Interviewer: The antibody Fv covers a patch of strands and loops on a PemK-like, MazF-like toxin from Actinomycetota, where aromatic side chains lie among acidic and basic ones.

The target is: MQVVYAPERDGDPDPGEVVWGWVPYEDDPSQGKDRPVLVIGYADSDGSRLLAVPLSSKNPEHKRDADEWVAVGTGDWDRDERESYANADRLLRYDPADVRREGAALPRHRFDAVVAKARELGNLP

The starting antibody is: VH: EVQLVQSGAEVKKPGASVKVSCKASGYTFSFYVTHWVRQAPGQGLEWIGGIFGYINLTFYRRKFQGRVTMTADTSTSTVYMELSSLRSEDTAVYYCAREDDFPGSREYWGQGTLVTVSS VL: DVQVTQSPSSLSASVGDRVTITCRSSESLSDEFDDNDLSWYLHKPGKAPQLLIYESTILASGVPDRFSGSGSGTDFTLTISSLQPEDFATYYCQQEKGNLWTFGQGTKVEIK

The predicted pose of the binder on its target:
Amino acid sequence: MQVVYAPERDGDPDPGEVVWGWVPYEDDPSQGKDRPVLVIGYADSDGSRLLAVPLSSKNPEHKRDADEWVAVGTGDWDRDERESYANADRLLRYDPADVRREGAALPRHRFDAVVAKARELGNLP
Amino acid sequence: EVQLVQSGAEVKKPGASVKVSCKASGYTFSFYVTHWVRQAPGQGLEWIGGIFGYINLTFYRRKFQGRVTMTADTSTSTVYMELSSLRSEDTAVYYCAREDDFPGSREYWGQGTLVTVSS
Amino acid sequence: DVQVTQSPSSLSASVGDRVTITCRSSESLSDEFDDNDLSWYLHKPGKAPQLLIYESTILASGVPDRFSGSGSGTDFTLTISSLQPEDFATYYCQQEKGNLWTFGQGTKVEIK
């Protein structure tokens, strides 16, 4: 796993960007939802798959696992300009061909907060 | 802007198949789930299934499992729904639907395709 | 499969009336993202269905604010605060948990 912040305005999904992808439900992976996800790096040493965490617009304040969620602000991935939160406890892997590049780059400090939480939870070295 | 244009009306006999197309313009629809919904005369709306065209992932209502096939052609931005072993109760207007890029603020629907199954 | 049941099946009303339609789901429509995966549609013969409300309470783009949605979990309500002539139609609730859709049986709102 390689964590990197490298957003670019080229044709490829890049780490630091919010993109859209299929997110299987944890309790029934045969079902899921198309969700914005934050790309945090690469799952493999050759850069062949993206590593990402899912976003939600629901404030986690009252959830039992609230401390696993990191506020990431607003951006072009949500037309209603709702505050978004990243689930740092859930790592997702995508082929770059399986994601939709319609979001925007996260500010570096927001990205770093997500990565720091994922490391704290033991999901990243 | 997104427009969904469906193929024209069809008349079929029982036991035949029908293939309805839904062509999207103004956007690359392969990144979205395209749903199919029908309404038989005097009946309510009935979901048939959907396809996430980008990864060719399909979801079918159990009632239609084994009779329905959905496919996507990303090069033409077209989704197809094929329904086999047609019966008179399959007579309906068939709609395709796709949601806007932004969560839930707008959906796009095709104009509908009348499929008539008569003996 | 998730079942959704509307009440009433039909009603008669006059322009200016407040109309309330309920929808009950056989299981909770709250998903892992705390979305309530319930939408409301308006449908008129010969036209495509029109989305009114999504995520139980959120007004879809271009929909008048006389429409509102409430509820969570298994019980949901669509309210039209002051019925207009264009609102005589059939209304459907629709669950969308896990990209699997189920429509209610519909509620026909007719002119009195």

Designer: All structures and binding effects here are computed, not measured. Numbering is sequential along each chain, and residues without a heavy-chain or light-chain label are the target's.

Interviewer: Will light-chain E32H+D35L let the binder engage the target more strongly?

Designer: No, far less strongly, by prediction. In CDR-L1, the glutamate forms a salt bridge with Arg90, and the aspartate with Lys33, Arg35 and Lys58. Without them no reliable pose emerges, suggesting that one or both anchor the loop.

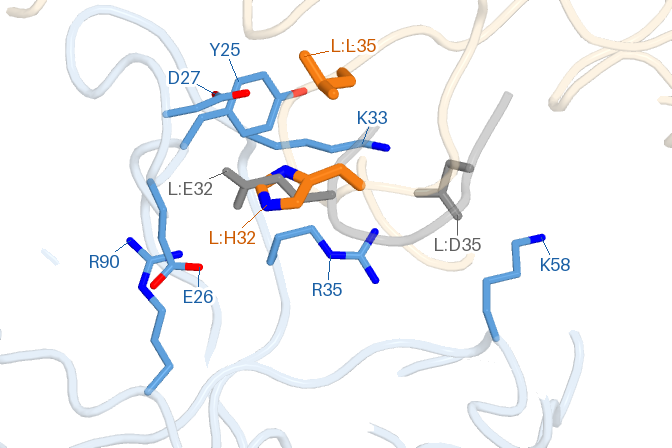
Light-chain E32H+D35L is laid onto the earlier pose near Lys33, Arg35, Lys58 and Arg90, with old side chains gray, new ones orange and target residues blue. Only one of the repeated predictions is pictured each time, with dashes for its possible hydrogen bonds; only those that persist from model to model count as bonds in the text.

Interviewer: Briefly: heavy-chain F52H+Y54W and binding?

Designer: Essentially no predicted effect, so the starting design stays. In CDR-H2, histidine keeps the Trp22 contact but loses Asp34. Tryptophan picks up Asp34 and hydrogen-bonds to the backbone of Asp98 instead of Ala97 and Val99, perhaps an even trade.

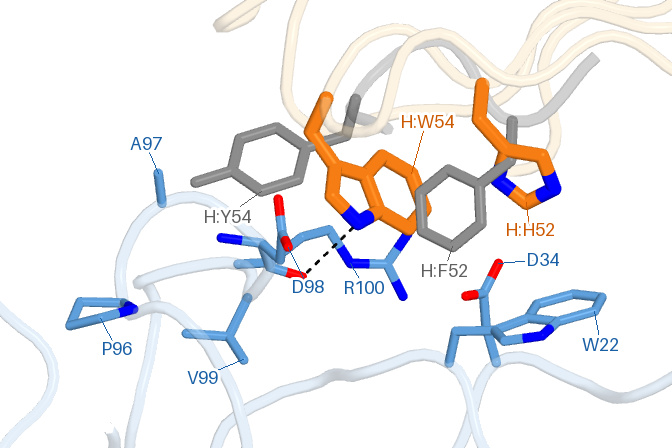
Heavy-chain F52H+Y54W is shown with Trp22, Asp34 and Asp98.

Interviewer: Is complex formation favoured or disfavoured by light-chain T57S+K97Y?

Designer: Favoured in the model, making this the best design so far. The CDR-L3 lysine only grazes Tyr25 and Gln31, whereas tyrosine rests against both and hydrogen-bonds to Asp28. Light-chain position 57 makes no lasting contact either way, so the ring is the likelier contributor, though it is not isolated.

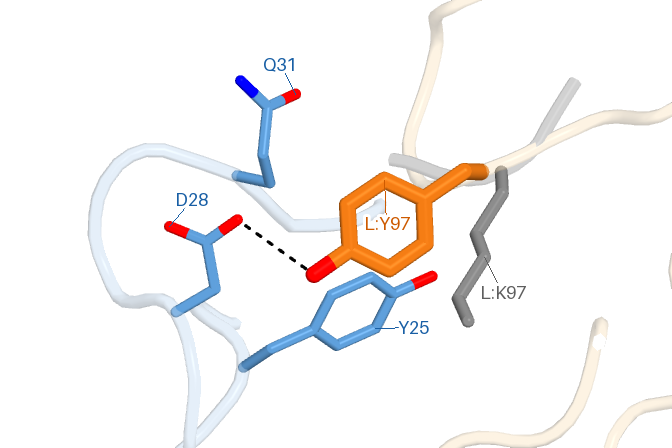
Light-chain K97Y is shown with Tyr25, Asp28 and Gln31.

Interviewer: Characterise the effect of heavy-chain Y32E + light-chain E32R on binding.

Designer: Very unfavourable: predicted binding suffers, with no dependable pose. Heavy-chain Tyr32 has no stable contact to lose, but light-chain Glu32 pairs with Arg90, which would plausibly repel an arginine.

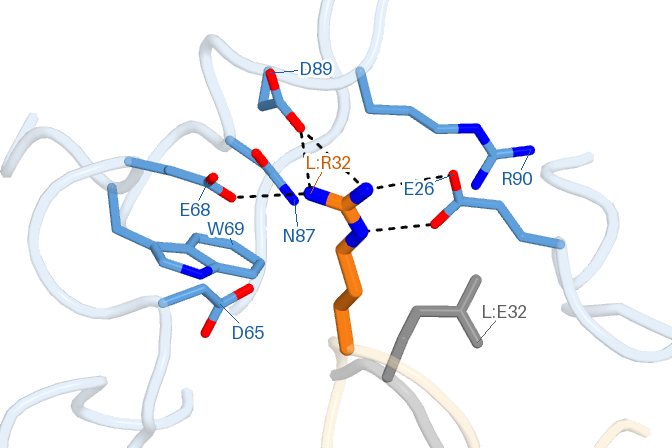
Light-chain E32R is shown with Glu26 and Arg90.

Interviewer: Before I put heavy-chain Y54Q + light-chain D31M on the order sheet, does it hurt binding?

Designer: Yes, predicted binding suffers. Glutamine keeps the hydrogen bond to Val99's backbone but loses the ring's packing against Asp98 and Val99. Methionine gives up Tyr25 for a backbone hydrogen bond to Lys63. Either loss could matter.

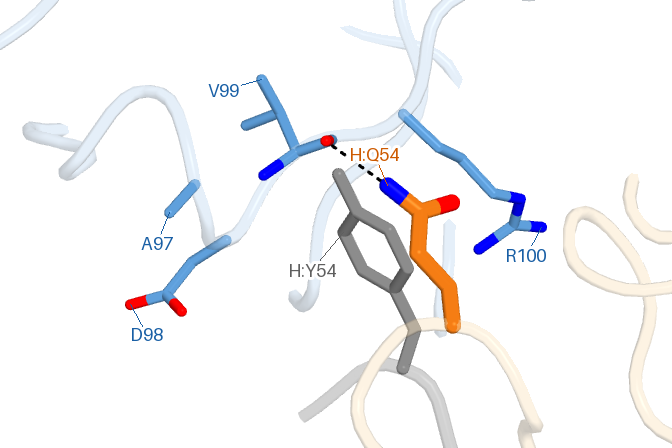
Heavy-chain Y54Q is shown with Asp98, Val99 and Arg100.

Interviewer: Is heavy-chain S105D + light-chain E32R a gain-of-affinity pair?

Designer: No, it sharply reduces predicted affinity, leaving the pose uncertain. Aspartate replaces a CDR-H3 serine that hydrogen-bonds to Asp80, and arginine again replaces Arg90's partner. Both may bring like charges together.

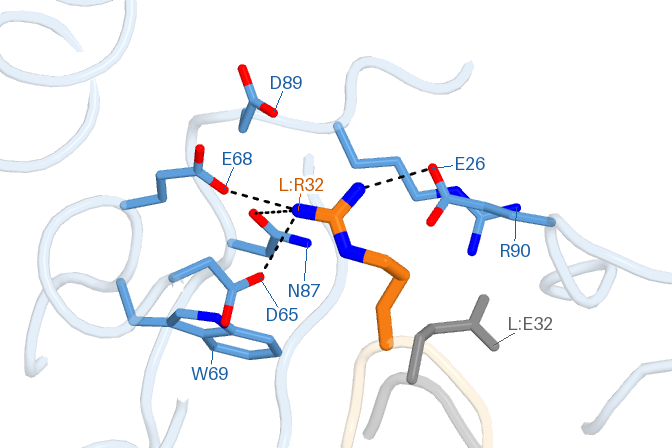
Light-chain E32R is shown with Glu26, Asp89 and Arg90.

Interviewer: Will light-chain D35G let the binder engage more strongly?

Designer: No, far less strongly in the model, which finds no convincing pose. This lone substitution removes the salt bridge to Arg35, and glycine may also loosen the loop.

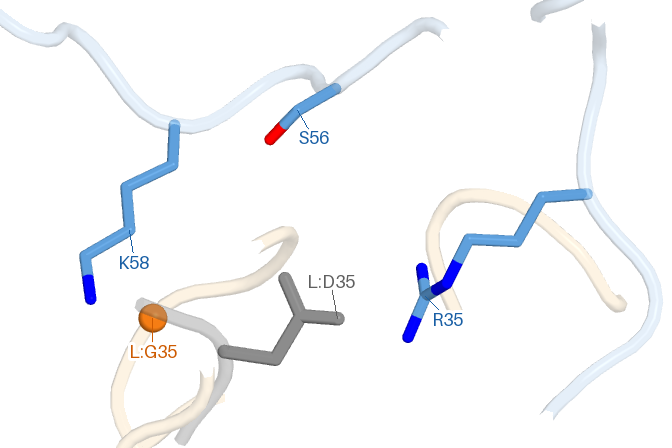
Light-chain D35G is shown with Arg35, Ser56 and Lys58.

Interviewer: Briefly: heavy-chain F31N+F102W and binding?

Designer: Improves it, by prediction, and both carry forward. In CDR-H1, asparagine hydrogen-bonds to Arg100 through its side chain and reaches Arg101. In CDR-H3, tryptophan keeps phenylalanine's contacts with Trp20, Arg35, Pro36, Ser56 and Ser57 and adds the target's Leu55 and Asp78. The larger ring may fit better, though either substitution could be responsible.

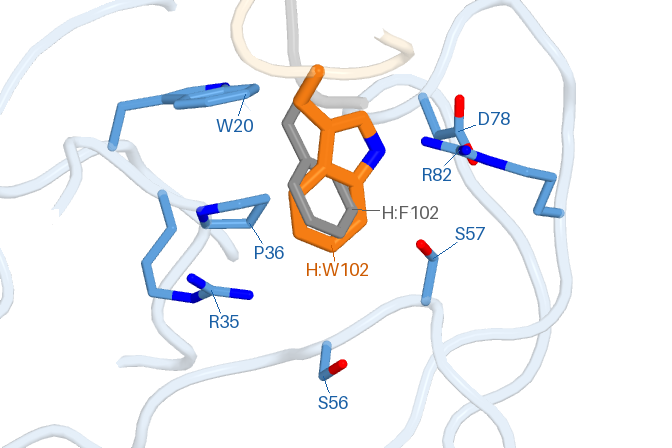
Heavy-chain F102W is shown with Trp20, Arg35, Pro36 and Asp78.

Interviewer: Is complex formation favoured or disfavoured by heavy-chain Y54F+I55L?

Designer: Favoured in the prediction, giving the best design so far. Phenylalanine gives up the hydrogen bond to Ala97's backbone but lies against Val99 as well as Asp98 and Arg100. Leucine keeps Trp22 and adds Asp98. Broader packing seems to outweigh the lost hydroxyl.

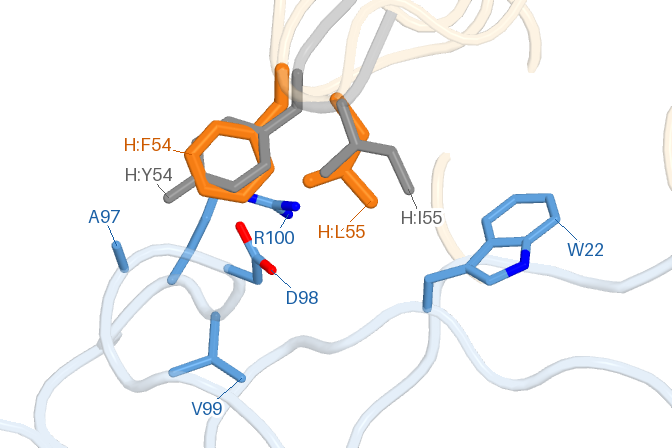
Heavy-chain Y54F+I55L is shown with Trp22 and Ala97 through Arg100.

Interviewer: Characterise the effect of heavy-chain F59Y + light-chain Y97N.

Designer: Strongly unfavourable for modelled binding. Either ring at heavy-chain position 59 touches Trp22, although heavy-chain Phe52 and Leu55 now lose it. The short asparagine abandons Tyr25 and Asp28 and scarcely reaches Gln31, plausibly much of the cost.

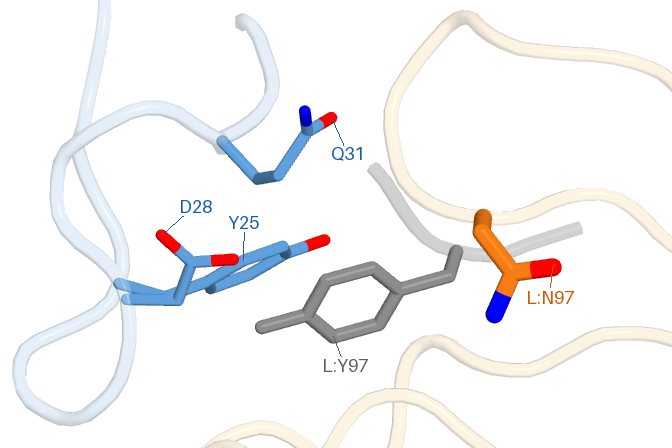
Light-chain Y97N is shown with Tyr25, Asp28 and Gln31.

Interviewer: Before I order heavy-chain L57D + light-chain E96F, does it hurt binding?

Designer: Yes, predicted binding suffers badly. Aspartate loses leucine's contact with Trp22, and phenylalanine cannot replace glutamate's salt bridge to Lys33. Each seems mismatched: a charge offered to a ring, and a ring to a charge.

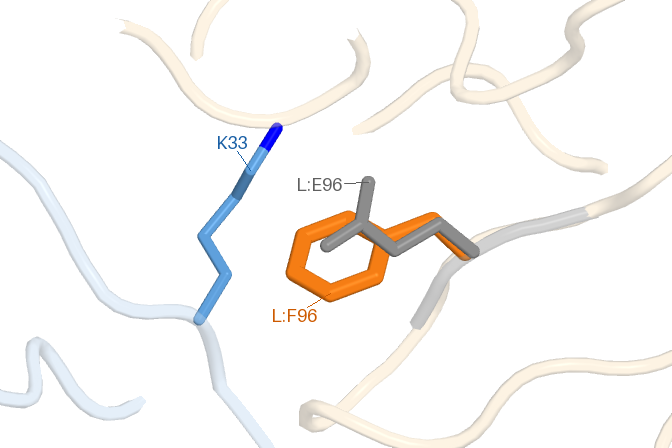
Light-chain E96F is shown with Lys33, the old binder laid onto the new pose.

Interviewer: Is heavy-chain F54H + light-chain L100Q a gain-of-affinity pair?

Designer: No, computed affinity falls steeply. Phenylalanine's packing along Asp98 to Arg100 and leucine's against Gln31 give way to glancing contacts. These more polar replacements apparently sit less snugly.

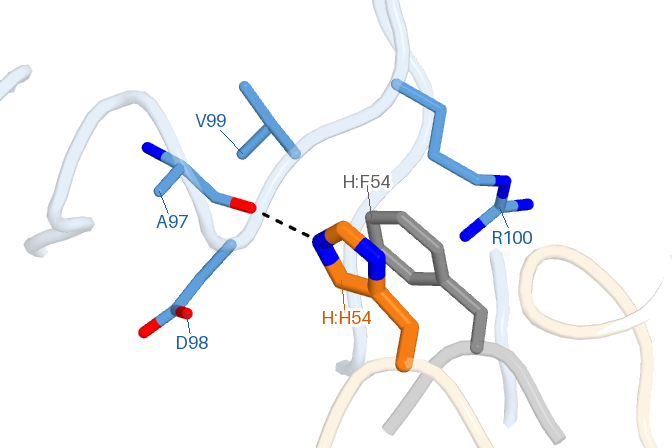
Heavy-chain F54H is shown with Ala97 through Arg100.

Interviewer: Will heavy-chain F54E let the binder engage more strongly?

Designer: No, less strongly, the model says. Glutamate keeps Arg100 but loses Asp98 and Val99. It lacks the ring's flat surface, and Asp98 may repel it.

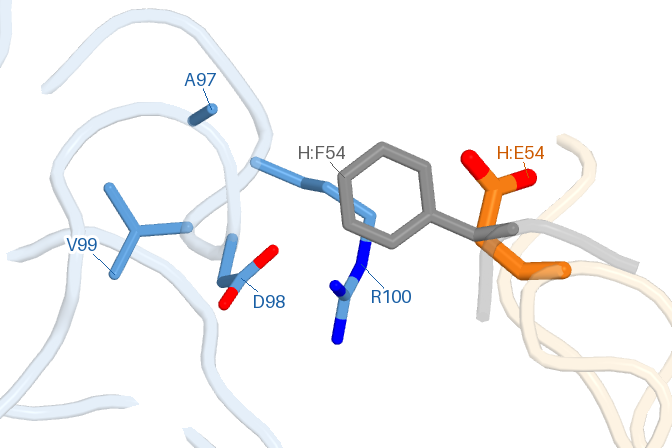
Heavy-chain F54E is shown with Asp98, Val99 and Arg100.

Interviewer: Briefly: light-chain D35R+G98N and binding?

Designer: Impairs it greatly, by prediction. Arginine pairs with Asp27 where aspartate pairs with Arg35, and asparagine trades glycine's backbone hydrogen bond to Lys33 for contact with Tyr25 and Gln31. A new salt bridge apparently cannot make up for these losses.

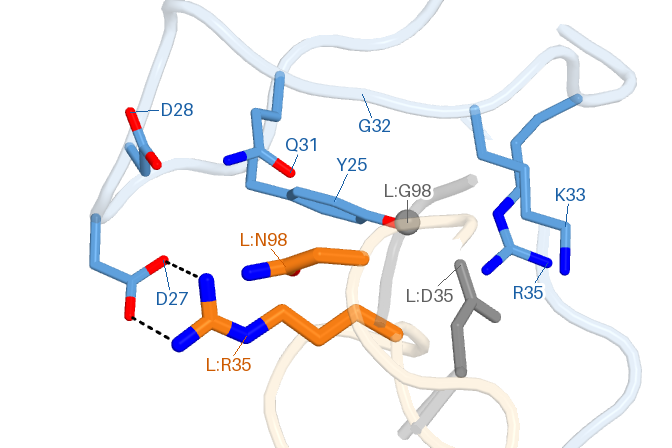
Light-chain D35R+G98N is shown with Tyr25, Asp27, Gln31, Lys33 and Arg35.

Interviewer: Is complex formation favoured or disfavoured by heavy-chain L55G+P103I?

Designer: Disfavoured, as modelled. Glycine has no side chain to lay against Trp22 and Asp98. Isoleucine still touches Arg82 but loses proline's backbone hydrogen bond to it. Their shares cannot be separated.

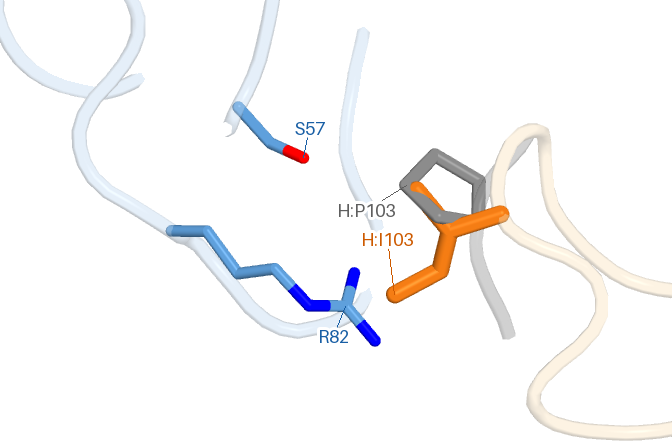
Heavy-chain P103I is shown with Ser57 and Arg82.

Interviewer: Characterise the effect of heavy-chain P103H.

Designer: Favourable: predicted binding improves, and it is kept. Proline contacts only Arg82, while histidine hydrogen-bonds to Ser57 and Asp78 and nestles against Asp78, Asp80 and Arg82. A polar ring seems to suit this charged loop.

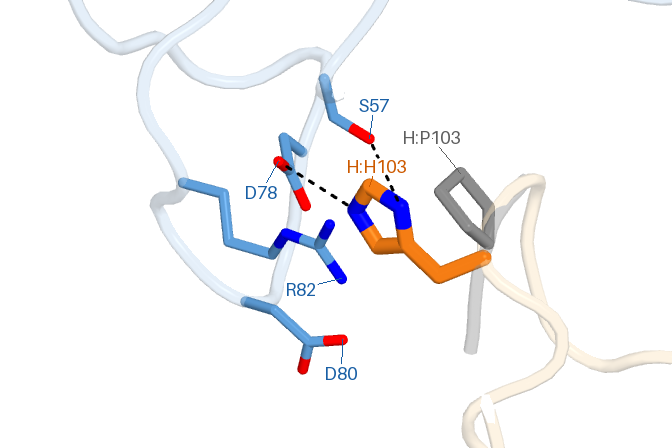
Heavy-chain P103H is shown with Ser57, Asp78, Asp80 and Arg82.

Interviewer: Before I order heavy-chain G104P + light-chain N99A, does it hurt binding?

Designer: No, it is predicted to help, and both stay. Heavy-chain position 104 has no lasting contact before or after, and alanine swaps asparagine's hydrogen bond to Gly32 for a backbone one to Gln31, which explains little. Proline may reshape CDR-H3: heavy-chain Asp101 gains salt bridges to Lys33 and Arg35, although heavy-chain His103 loses its bond to Ser57.

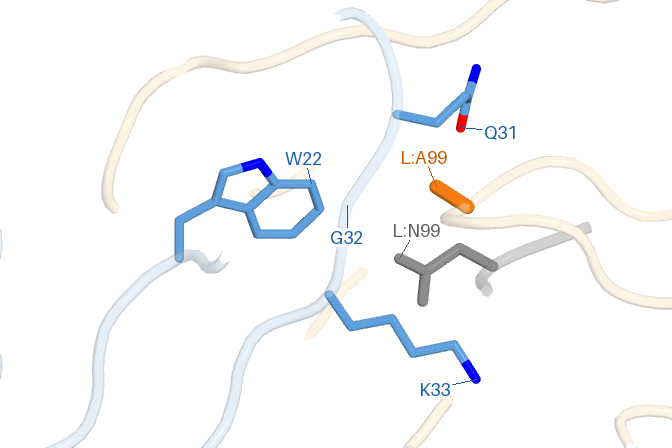
Light-chain N99A is shown with Gln31, Gly32 and Lys33.

Interviewer: Which design is best overall?

Designer: That last one, predicted to be far better than the start, with a confidently modelled interface. It carries heavy-chain F31N+Y54F+I55L+F102W+P103H+G104P and light-chain T57S+K97Y+N99A.

Its sequence is: VH: EVQLVQSGAEVKKPGASVKVSCKASGYTFSNYVTHWVRQAPGQGLEWIGGIFGFLNLTFYRRKFQGRVTMTADTSTSTVYMELSSLRSEDTAVYYCAREDDWHPSREYWGQGTLVTVSS VL: DVQVTQSPSSLSASVGDRVTITCRSSESLSDEFDDNDLSWYLHKPGKAPQLLIYESSILASGVPDRFSGSGSGTDFTLTISSLQPEDFATYYCQQEYGALWTFGQGTKVEIK

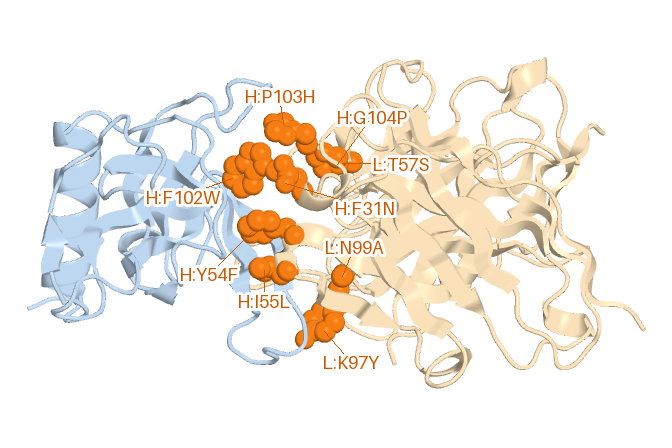
The final complex shows the target pale blue, the binder pale orange and the changed side chains as orange spheres.

Interviewer: What does this target want from a binder?

Designer: The predictions favour acids facing its basic residues: light-chain Glu32 at Arg90, light-chain Glu96 at Lys33, and heavy-chain Asp101 at Lys33 and Arg35. They also favour keeping light-chain Asp35, although it is not among the final contacts.

Around those charges they favour broad packing: heavy-chain Trp102 by Trp20 and Pro36, light-chain Tyr97 by Tyr25 and Asp28, a hydrophobic ring at heavy-chain position 54, and nonpolar side chains at heavy-chain positions 55 and 57 against Trp22. Hydrogen-bonding side chains suit heavy-chain positions 31 and 103.

They disfavour removing or reversing those light-chain acids, or replacing those packing residues with small or polar ones. Since most substitutions come in pairs, the firmest evidence concerns light-chain Asp35 and heavy-chain Phe54 and His103.